Editing a nanobody against a Lactobacillus helveticus mucin binding domain

The starting design was a nanobody (VHH) modelled on a mucin binding domain-containing protein from Lactobacillus helveticus. All structures and outcomes here are computed predictions, plausible but untested by experiment.

Target: MAETSENPETETQEAVINFIDLDQNGKQLTSSGVLRGMPGESINDLYSSEIPLKVIKKAGYKVVFNNFDIPGVTQRFSNNKVMIQIFTIGLSKKDSTEGNN

Starting design: QVKLQQSGGGLVQPGGSLRLSCAASESIFGIYVLGWYRQAPGNQRELVATIDYNGNINYADSVKGRFTISRDNAKNTVYLQMNNLEPGDTAVYYCNLILLSIYEPPKFYWGQGTQVTVSS

Co-folded model of the target and the binder:
């Protein structure tokens, strides 16, 4: 077990984008799964939130905050191989009181 | 550990106004979301309004135009101004803070709750 050590540990960093339900105290709706890349590589080039967000919005949610898709910002894998990078998109169900009319 | 202390609330007639306050026990830095939720007896807690660290604001459709969320960073306080109150606004209102970090799951903090009663 000991001597795959010269480079057994990958040089990759891990990241995940979590989609959470703010109405249920941050219960996870879905995630990107674990993404892997070399430090400095673009996470945005590897993963797009577009499709999951379209599905979640069709289910009646709105985006309250999104710290992954920031205009003009490229999210990149860090050099912290011990800790996974966590990005969060917070969602809440749209108010159904539109029929209050 | 951040603690949220709420004030305001009470009994008001329909059409009246109240202002809720929520003070954090310490300065809040970094990426965060402050918000107000409410819960009427027998119902699930529901989002009323949020304001994030960039100043982006969200409202529930049922309160748009009547409620205004704001913050005073110098006082570590978030406010909910509630105008033209209706009986359907009767609930316990909870202040909420979400702290975001890129190496940890989000942390949620809740105030103690403030009763708002709208009754003739």
């Amino acid at each position: 077990m000991a001597e795959t050590s010269e480079n057994p540990e990958t040089e990759t960093q891990e990241a995940v984008i979590n989609f959470i339900d703010l109405d249920q105290n941050g219960k996870q709706l879905t995630s990107s799964g674990v993404l892997r890349g070399m430090p400095g590589e673009s996470i945005n080039d590897l993963y797009s939130s577009e499709i999951p967000l379209k599905v979640i919005k069709k289910a009646g949610y709105k985006v309250v905050f999104n710290n992954f898709d920031i205009p003009g910002v490229t999210q990149r894998f860090s050099n912290n191989k011990v800790m996974i990078q966590i990005f969060t998109i917070g969602l809440s169900k749209k108010d159904s009181t539109e029929g209050n009319n | 550990q951040v603690k949220l202390q709420q004030s305001g609330g009470g009994l008001v007639q329909p059409g009246g106004s109240l202002r809720l306050s929520c003070a954090a026990s310490e300065s809040i830095f970094g990426i965060y979301v402050l918000g107000w939720y409410r819960q009427a007896p027998g119902n699930q807690r529901e989002l009323v309004a949020t304001i994030d660290y960039n100043g982006n604001i969200n409202y529930a459709d049922s309160v748009k135009g009547r409620f205004t969320i704001s913050r005073d960073n110098a006082k570590n306080t978030v406010y909910l101004q509630m105008n033209n109150l209706e009986p359907g606004d009767t609930a316990v209102y909870y202040c909420n803070l979400i702290l975001l970090s890129i190496y940890e799951p989000p942390k949620f903090y809740w105030g103690q709750g403030t009763q708002v009663t709208v009754s003739s």

Numbering runs sequentially along each chain and follows no antibody scheme. The binder's CDR3 paired its backbone with the target's strand at Ile86, with Tyr103 reaching the target's Ser78 to Gln85 region and Phe108 resting on the target's Ile20, Leu22, Asn25 and Gly26. CDR2 lay along the target strand carrying Lys62 and Val64, while the binder's Val33 and Leu100 met the target's Phe65. Framework residues also took part. Each mutant was made from the current lead, initially this design.

1. This mutant had tryptophan in place of Ile102 and tyrosine in place of Phe108, both in CDR3. The bottom line was far poorer predicted binding. No reliable pose emerged. Ile102 had paired with the target's backbone and Phe108 had covered the target's Leu22 patch, so extra bulk at either site may have been disruptive.

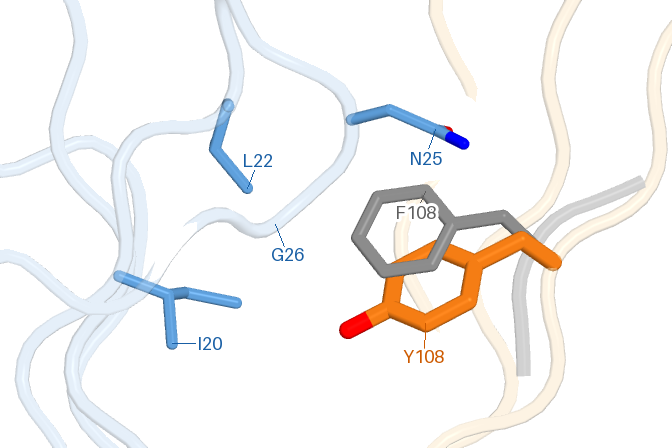
Tyrosine in place of Phe108, laid onto the earlier pose by the target's Ile20, Leu22, Asn25 and Gly26, with the old side chain gray, the new one orange and target residues blue. These views use one predicted model apiece and draw its polar contacts as dashes; the description keeps to bonds found in a majority of the models.

2. Aspartate went in place of Tyr59 in CDR2, and glutamine in place of Pro105 in CDR3. Against the current lead, the pair likely tied on binding. Position 59 kept its hydrogen bond to the target's Lys62, which used the binder's backbone and needed no particular side chain. Gln105 traded proline's contact with the target's Ile86 for a hydrogen bond to Asn18. Neither edit was kept.

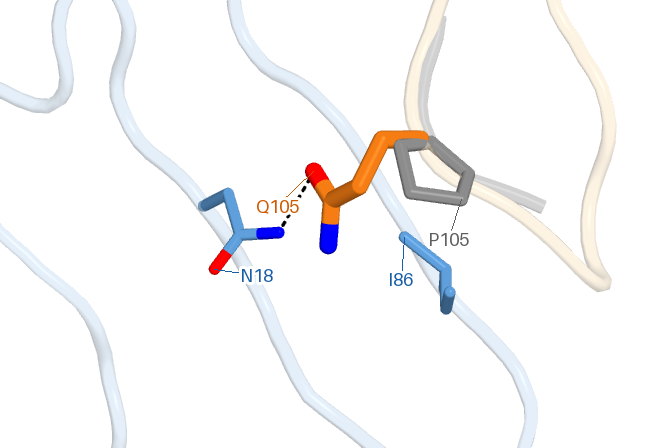
Glutamine in place of Pro105, with the target's Asn18 and Ile86.

3. With arginine in place of Ile102 and aspartate in place of Glu104, this CDR3 mutant seemed in the model to bind about as strongly as the current lead. Arg102 preserved the backbone pairing with the target's Ile86 and added contact with Phe87, while position 104 remained peripheral. The binder's Asp61 gained a backbone hydrogen bond to the target's Asp95, but the binder's Glu46 approached that same negative charge, perhaps offsetting the gains. The lead stayed.

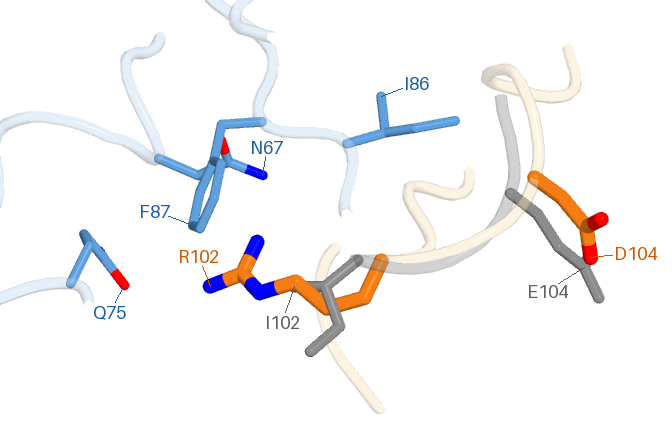
Arginine in place of Ile102 and aspartate in place of Glu104, with the target's Asn67, Gln75, Ile86 and Phe87.

4. CDR3 received phenylalanine in place of Tyr103 and alanine in place of Pro106. The net result was poorer predicted binding. Lacking the hydroxyl, Phe103 lost the hydrogen bond to the target's Ser78, and it let go of Asn80 and Gln85 while holding Met83. Little Ala106 gave up the target's Thr88 and only grazed Ile20. Either loss could have mattered.

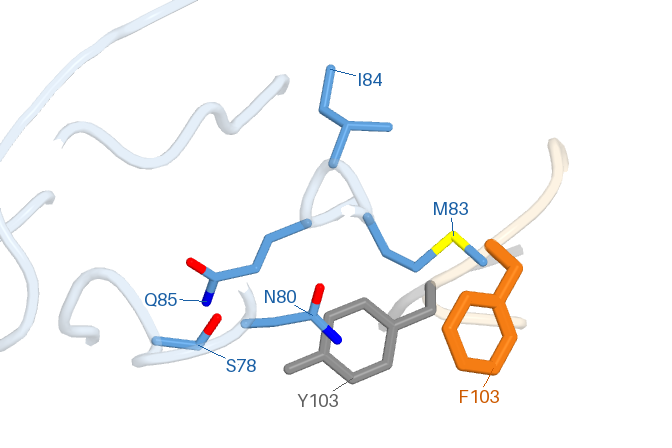
Phenylalanine in place of Tyr103, with the target's Ser78, Asn80, Met83, Ile84 and Gln85.

5. This mutant carried serine in place of Asn58 in CDR2 and tryptophan in place of Tyr103. Against the current lead, it likely lost on binding. The shorter Ser58 dropped asparagine's hydrogen bond to the backbone of the target's Val64. Trp103 extended its packing to the target's Ile84 but made no hydrogen bond to Ser78. The binder's Asp61 also came near the like-charged target Asp95, leaving several possible causes.

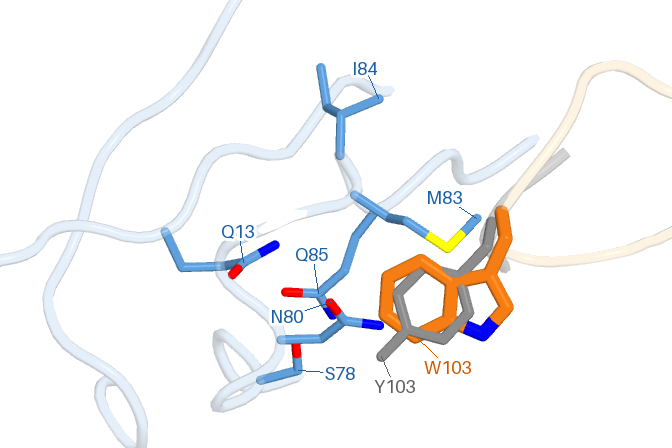
Tryptophan in place of Tyr103, with the target's Ser78, Asn80, Met83, Ile84 and Gln85.

6. With alanine in place of Ser101, leucine in place of Tyr103 and aspartate in place of Glu104, CDR3 appeared to give far weaker modelled binding than in the current lead. The mutant could not be placed with confidence. Ser101 and Glu104 had only brushed the target's Ile86, so removing the well-connected ring at 103 was the likeliest cause.

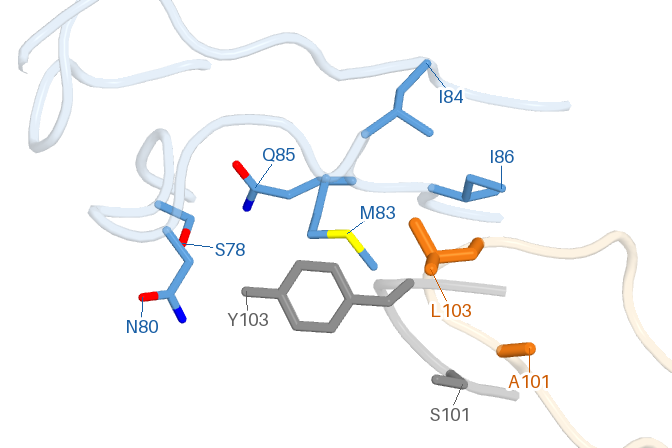
Leucine in place of Tyr103 and alanine in place of Ser101, with the target's Ser78, Asn80 and Met83 to Ile86.

7. Phenylalanine went in place of both Leu100 and Tyr103 in CDR3. The bottom line was much poorer predicted binding, with no dependable pose. Mutant 4 had still docked with Phe103, which suggested that a rigid ring at 100 fitted badly where leucine had rested against the target's Phe65.

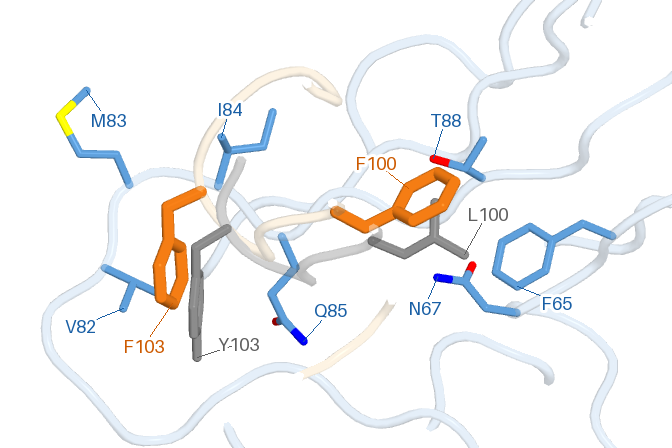
Phenylalanine in place of Leu100 and Tyr103, with the target's Phe65, Asn67, Met83, Gln85 and Thr88.

8. The edits were aspartate in place of Tyr103 and tryptophan in place of Phe108. Against the current lead, they likely lost heavily on binding. The model found no convincing arrangement. Aspartate put a small charged group where a ring had covered the target's Met83, and tryptophan may have crowded the target's Leu22 patch.

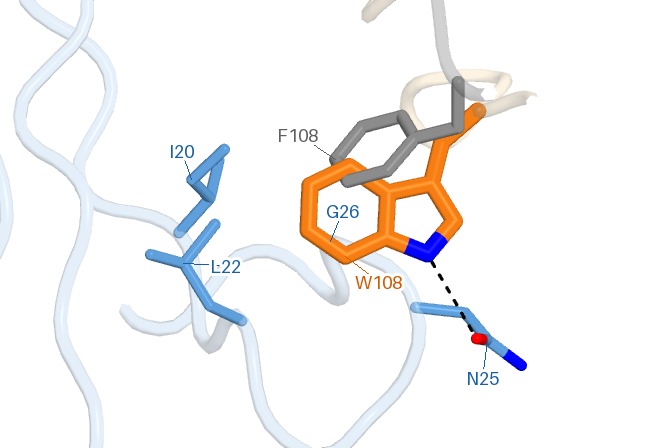
Tryptophan in place of Phe108, with the target's Ile20, Leu22, Asn25 and Gly26.

9. Bearing phenylalanine in place of Tyr103 and leucine in place of Pro105, this mutant seemed in the model to bind less strongly than the current lead. Phe103 packed broadly this time, across the target's Asn80 and Met83 to Gln85, but again missed Ser78. Leu105 only skimmed the target's Ile86, and losing proline may have loosened the loop.

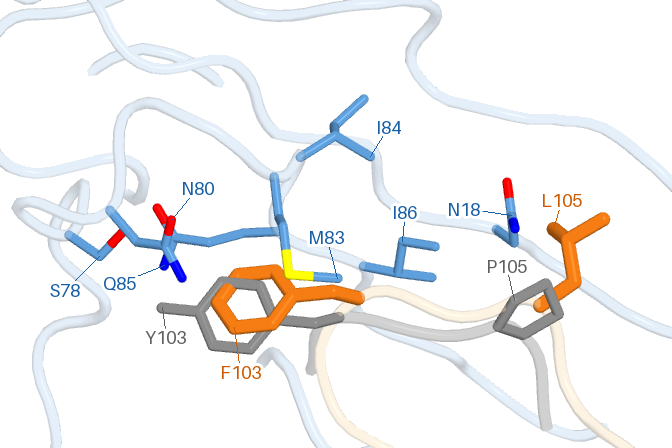
Phenylalanine in place of Tyr103 and leucine in place of Pro105, with the target's Asn18, Ser78, Met83 and Ile86.

10. This mutant had phenylalanine in place of Asn58 and asparagine in place of Ile102. The net result was improved predicted binding. Phe58 exchanged a hydrogen bond for packing against the target's Lys62 and Val64, whose hydrocarbon portions suit a ring, although the binder's Tyr59 lost its bond to Lys62. Asn102 kept the backbone pairing with the target's Ile86. Both edits entered the new lead, their shares unresolved.

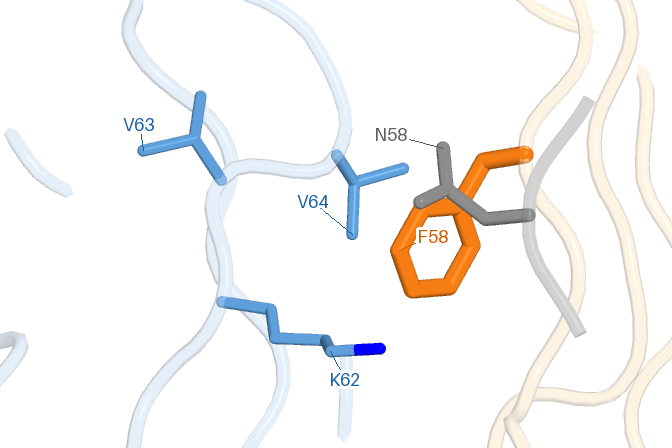
Phenylalanine in place of Asn58, with the target's Lys62, Val63 and Val64.

11. Leucine went in place of both Glu104 and Phe108. Against the current lead, this likely lost on binding. Leu104 settled against the target's Met83, but Leu108 retained only Asn25 from the patch that the ring had spanned. The binder's Pro105 and Pro106 also lost their contacts, suggesting that this stretch of CDR3 had shifted.

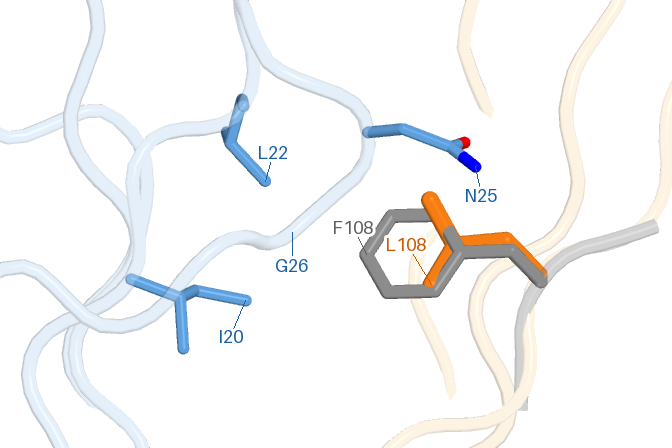
Leucine in place of Phe108, with the target's Ile20, Leu22, Asn25 and Gly26.

12. With methionine in place of Ile31 in CDR1, tyrosine in place of Phe58 and tryptophan in place of Tyr103, the mutant seemed in the model to bind more strongly than the current lead. Met31 stayed marginal, and Tyr58 held the target's Val64 but not Lys62. Trp103 spread over the target's Ser78, Asn80 and Met83 to Gln85, plausibly repaying the lost hydrogen bond. The binder's Asn102 gained a further bond to the target's Ile86 backbone. All three edits were carried forward. Tryptophan had also appeared in mutant 5, so its value apparently depended on the accompanying residues.

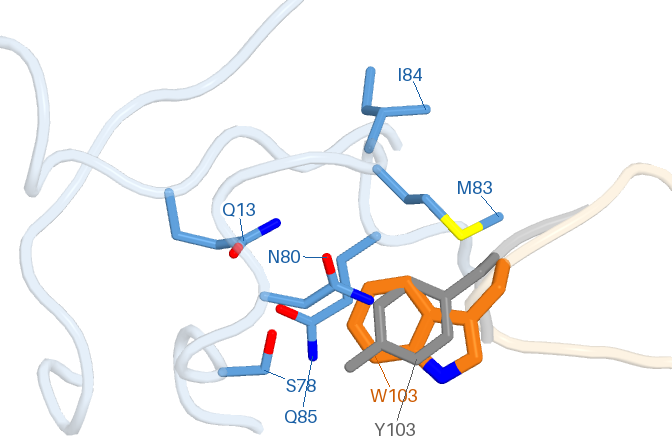
Tryptophan in place of Tyr103, with the target's Gln13, Ser78, Asn80 and Met83 to Gln85.

13. CDR3 received isoleucine in place of Glu104 and serine in place of Phe108. The bottom line was poorer predicted binding. Ile104 remained at the fringe, while Ser108 lost steady contact with the target, probably being too short to reach Leu22, Asn25 and Gly26. The binder's framework Tyr37 also lost its hydrogen bond to the target's Leu22 backbone.

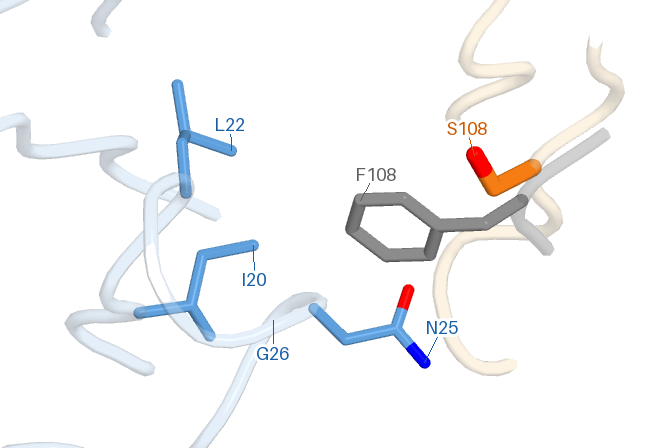
Serine in place of Phe108, with the target's Ile20, Leu22, Asn25 and Gly26.

14. The edits were phenylalanine in place of Asp52 in CDR2 and glutamine in place of Pro106. Against the current lead, they likely won on binding. Where aspartate had hardly met the target's Phe65, Phe52 lay across Phe65, Asn66 and Asn67, offering a nonpolar face to an aromatic neighbour. The binder's Tyr53 now packed against and hydrogen-bonded to the target's Asn67. Gln106 contacted the target's Ile20 instead of Thr88. The pair joined the lead together.

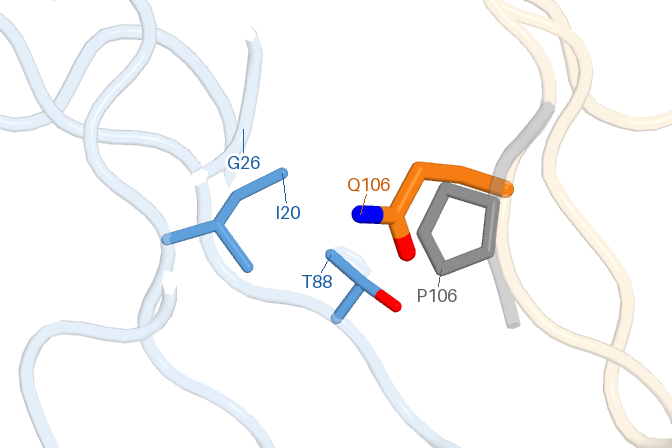
Glutamine in place of Pro106, with the target's Ile20, Gly26 and Thr88.

15. With isoleucine in place of Asn56 and leucine in place of Ile57, this CDR2 mutant seemed in the model to bind about as strongly as the current lead. Neither position had lasting contact with the target before or after, so the added hydrophobic surface apparently had nothing to cover. The lead was unchanged.

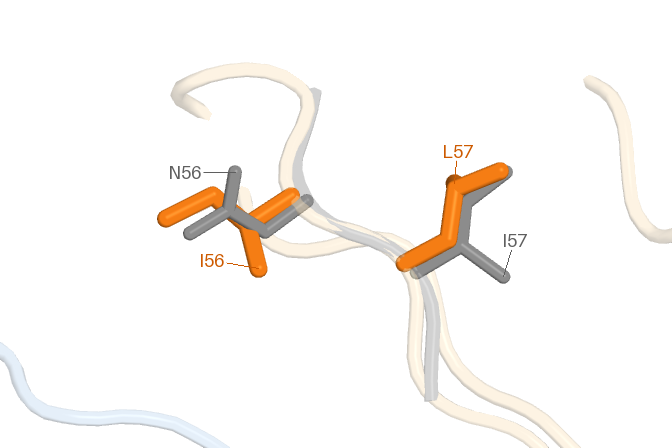
Isoleucine in place of Asn56 and leucine in place of Ile57, with no target residue near enough to draw.

16. This mutant had tyrosine in place of Phe52, isoleucine in place of Leu100 and aspartate in place of Asn102. The net result was far poorer predicted binding. Tyr52 lost the target's Asn66 and Asn67, and Ile100 lost Asn67 and Thr88, each keeping only Phe65. Asp102, lacking an amide to donate from, lost the extra hydrogen bond to the target's Ile86 backbone. The binder's Tyr53 released Asn67, and its Asp61 lost a salt bridge to the target's Lys62. Modest edits had together thinned much of the interface.

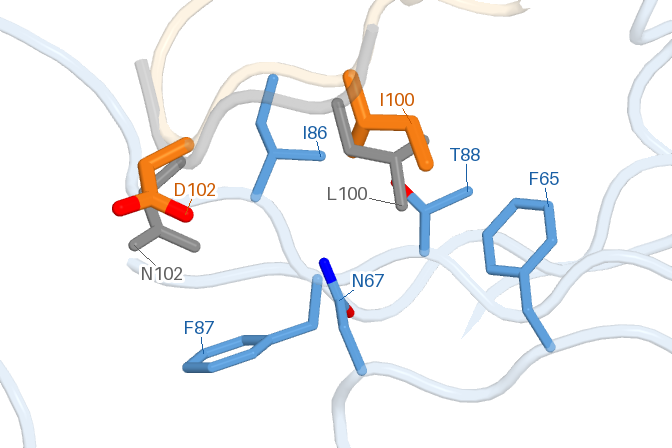
Isoleucine in place of Leu100 and aspartate in place of Asn102, with the target's Phe65, Asn67, Ile86, Phe87 and Thr88.

17. Aspartate went in place of Tyr53 in CDR2, and glycine in place of Glu104. Against the current lead, the pair likely lost by a wide margin on binding. No trustworthy pose remained. The first edit removed the side chain that had engaged the target's Asn67, and glycine may have made CDR3 too flexible.

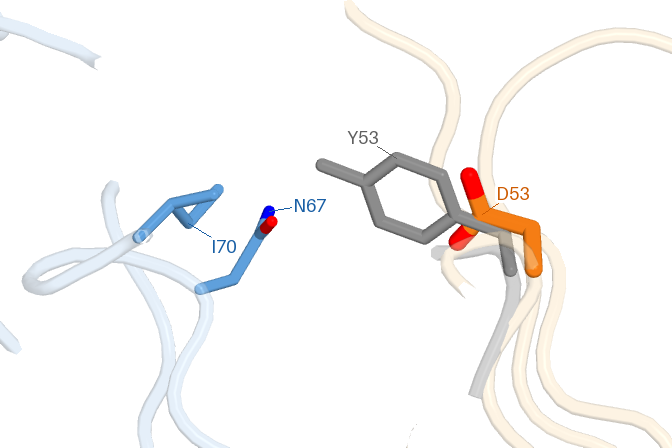
Aspartate in place of Tyr53, laid onto the earlier pose by the target's Asn67 and Ile70.

18. With asparagine in place of Tyr58, threonine in place of Glu104 and aspartate in place of Pro105, the mutant seemed in the model to bind far less strongly than the current lead. Its placement was uncertain. The ring at 58 had been resting on the target's Lys62 and Val64, but the starting design had docked with asparagine there, so the CDR3 edits may have contributed.

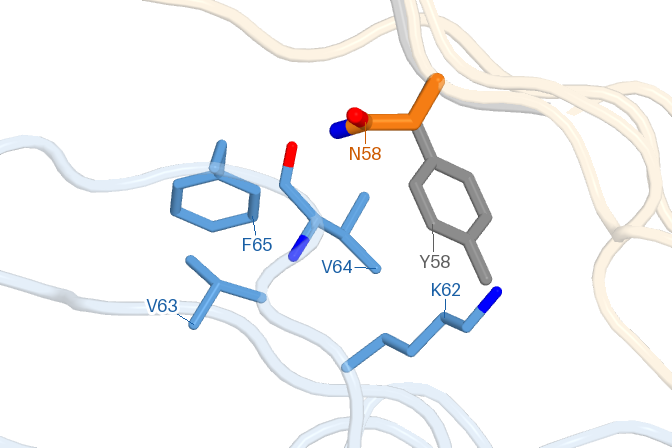
Asparagine in place of Tyr58, laid onto the earlier pose by the target's Lys62 to Phe65.

19. The edits were threonine in place of Tyr58 and threonine in place of Ser101. The bottom line was much poorer predicted binding. Thr58 touched the target's Val64 and hydrogen-bonded to its backbone but no longer covered Lys62, while position 101 stayed peripheral. The binder's Tyr59 regained its bond to Lys62, yet the Asp61 salt bridge vanished, as did packing of the binder's Leu47 and Tyr53 against the target's Ser92 and Asn67. New hydrogen bonds apparently could not replace the ring.

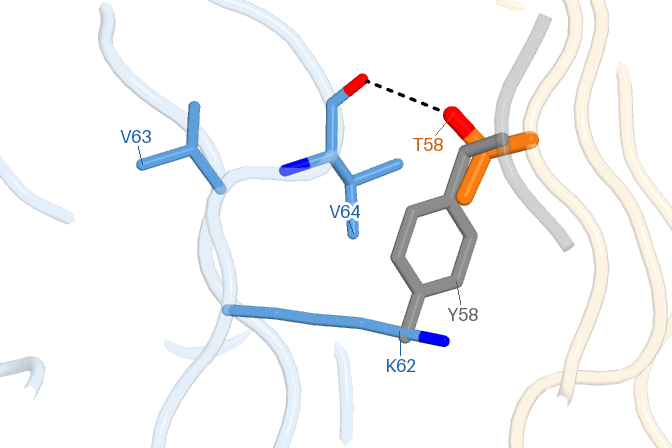
Threonine in place of Tyr58, with the target's Lys62, Val63 and Val64.

The best design overall was mutant 14, which carried Met31, Phe52, Tyr58, Asn102, Trp103 and Gln106. It had a confidently modelled interface and was predicted to bind far better than the start.

Final design: QVKLQQSGGGLVQPGGSLRLSCAASESIFGMYVLGWYRQAPGNQRELVATIFYNGNIYYADSVKGRFTISRDNAKNTVYLQMNNLEPGDTAVYYCNLILLSNWEPQKFYWGQGTQVTVSS

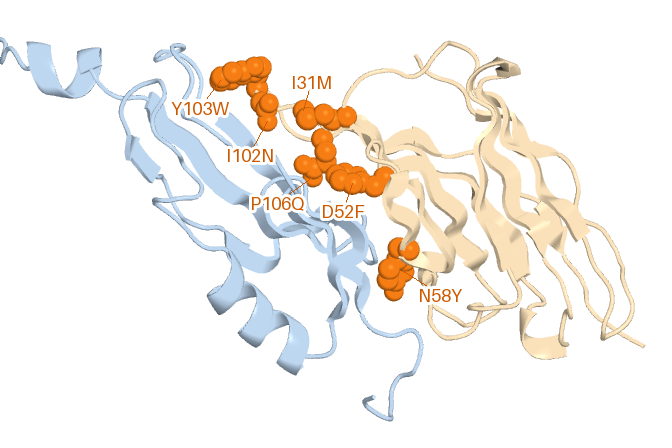
The whole final complex, with the target pale blue, the binder pale orange and side chains that differ from the start as orange spheres.

For this target, the predictions favored aromatic coverage of the Lys62 to Asn67 stretch: a ring at binder position 58, phenylalanine at 52 and tyrosine at 53. The binder's Val33 and Leu100 flanked the target's Phe65, and its Asp61 paired with the target's Lys62. In CDR3, they favored backbone pairing with the target's Ile86, reinforced by asparagine at 102, along with tryptophan or tyrosine at 103 over the Met83 region and phenylalanine at 108 over the Leu22 patch. Glutamine at 106 was compatible, while positions 31, 56 and 57 offered little contact.

The predictions argued against small polar residues at binder position 58, losing the ring at 53 or 103, and replacing Leu100 or Phe108, even with close relatives. Because every mutant combined edits, these preferences were inferred from recurring patterns and contacts, and no single edit's effect was isolated.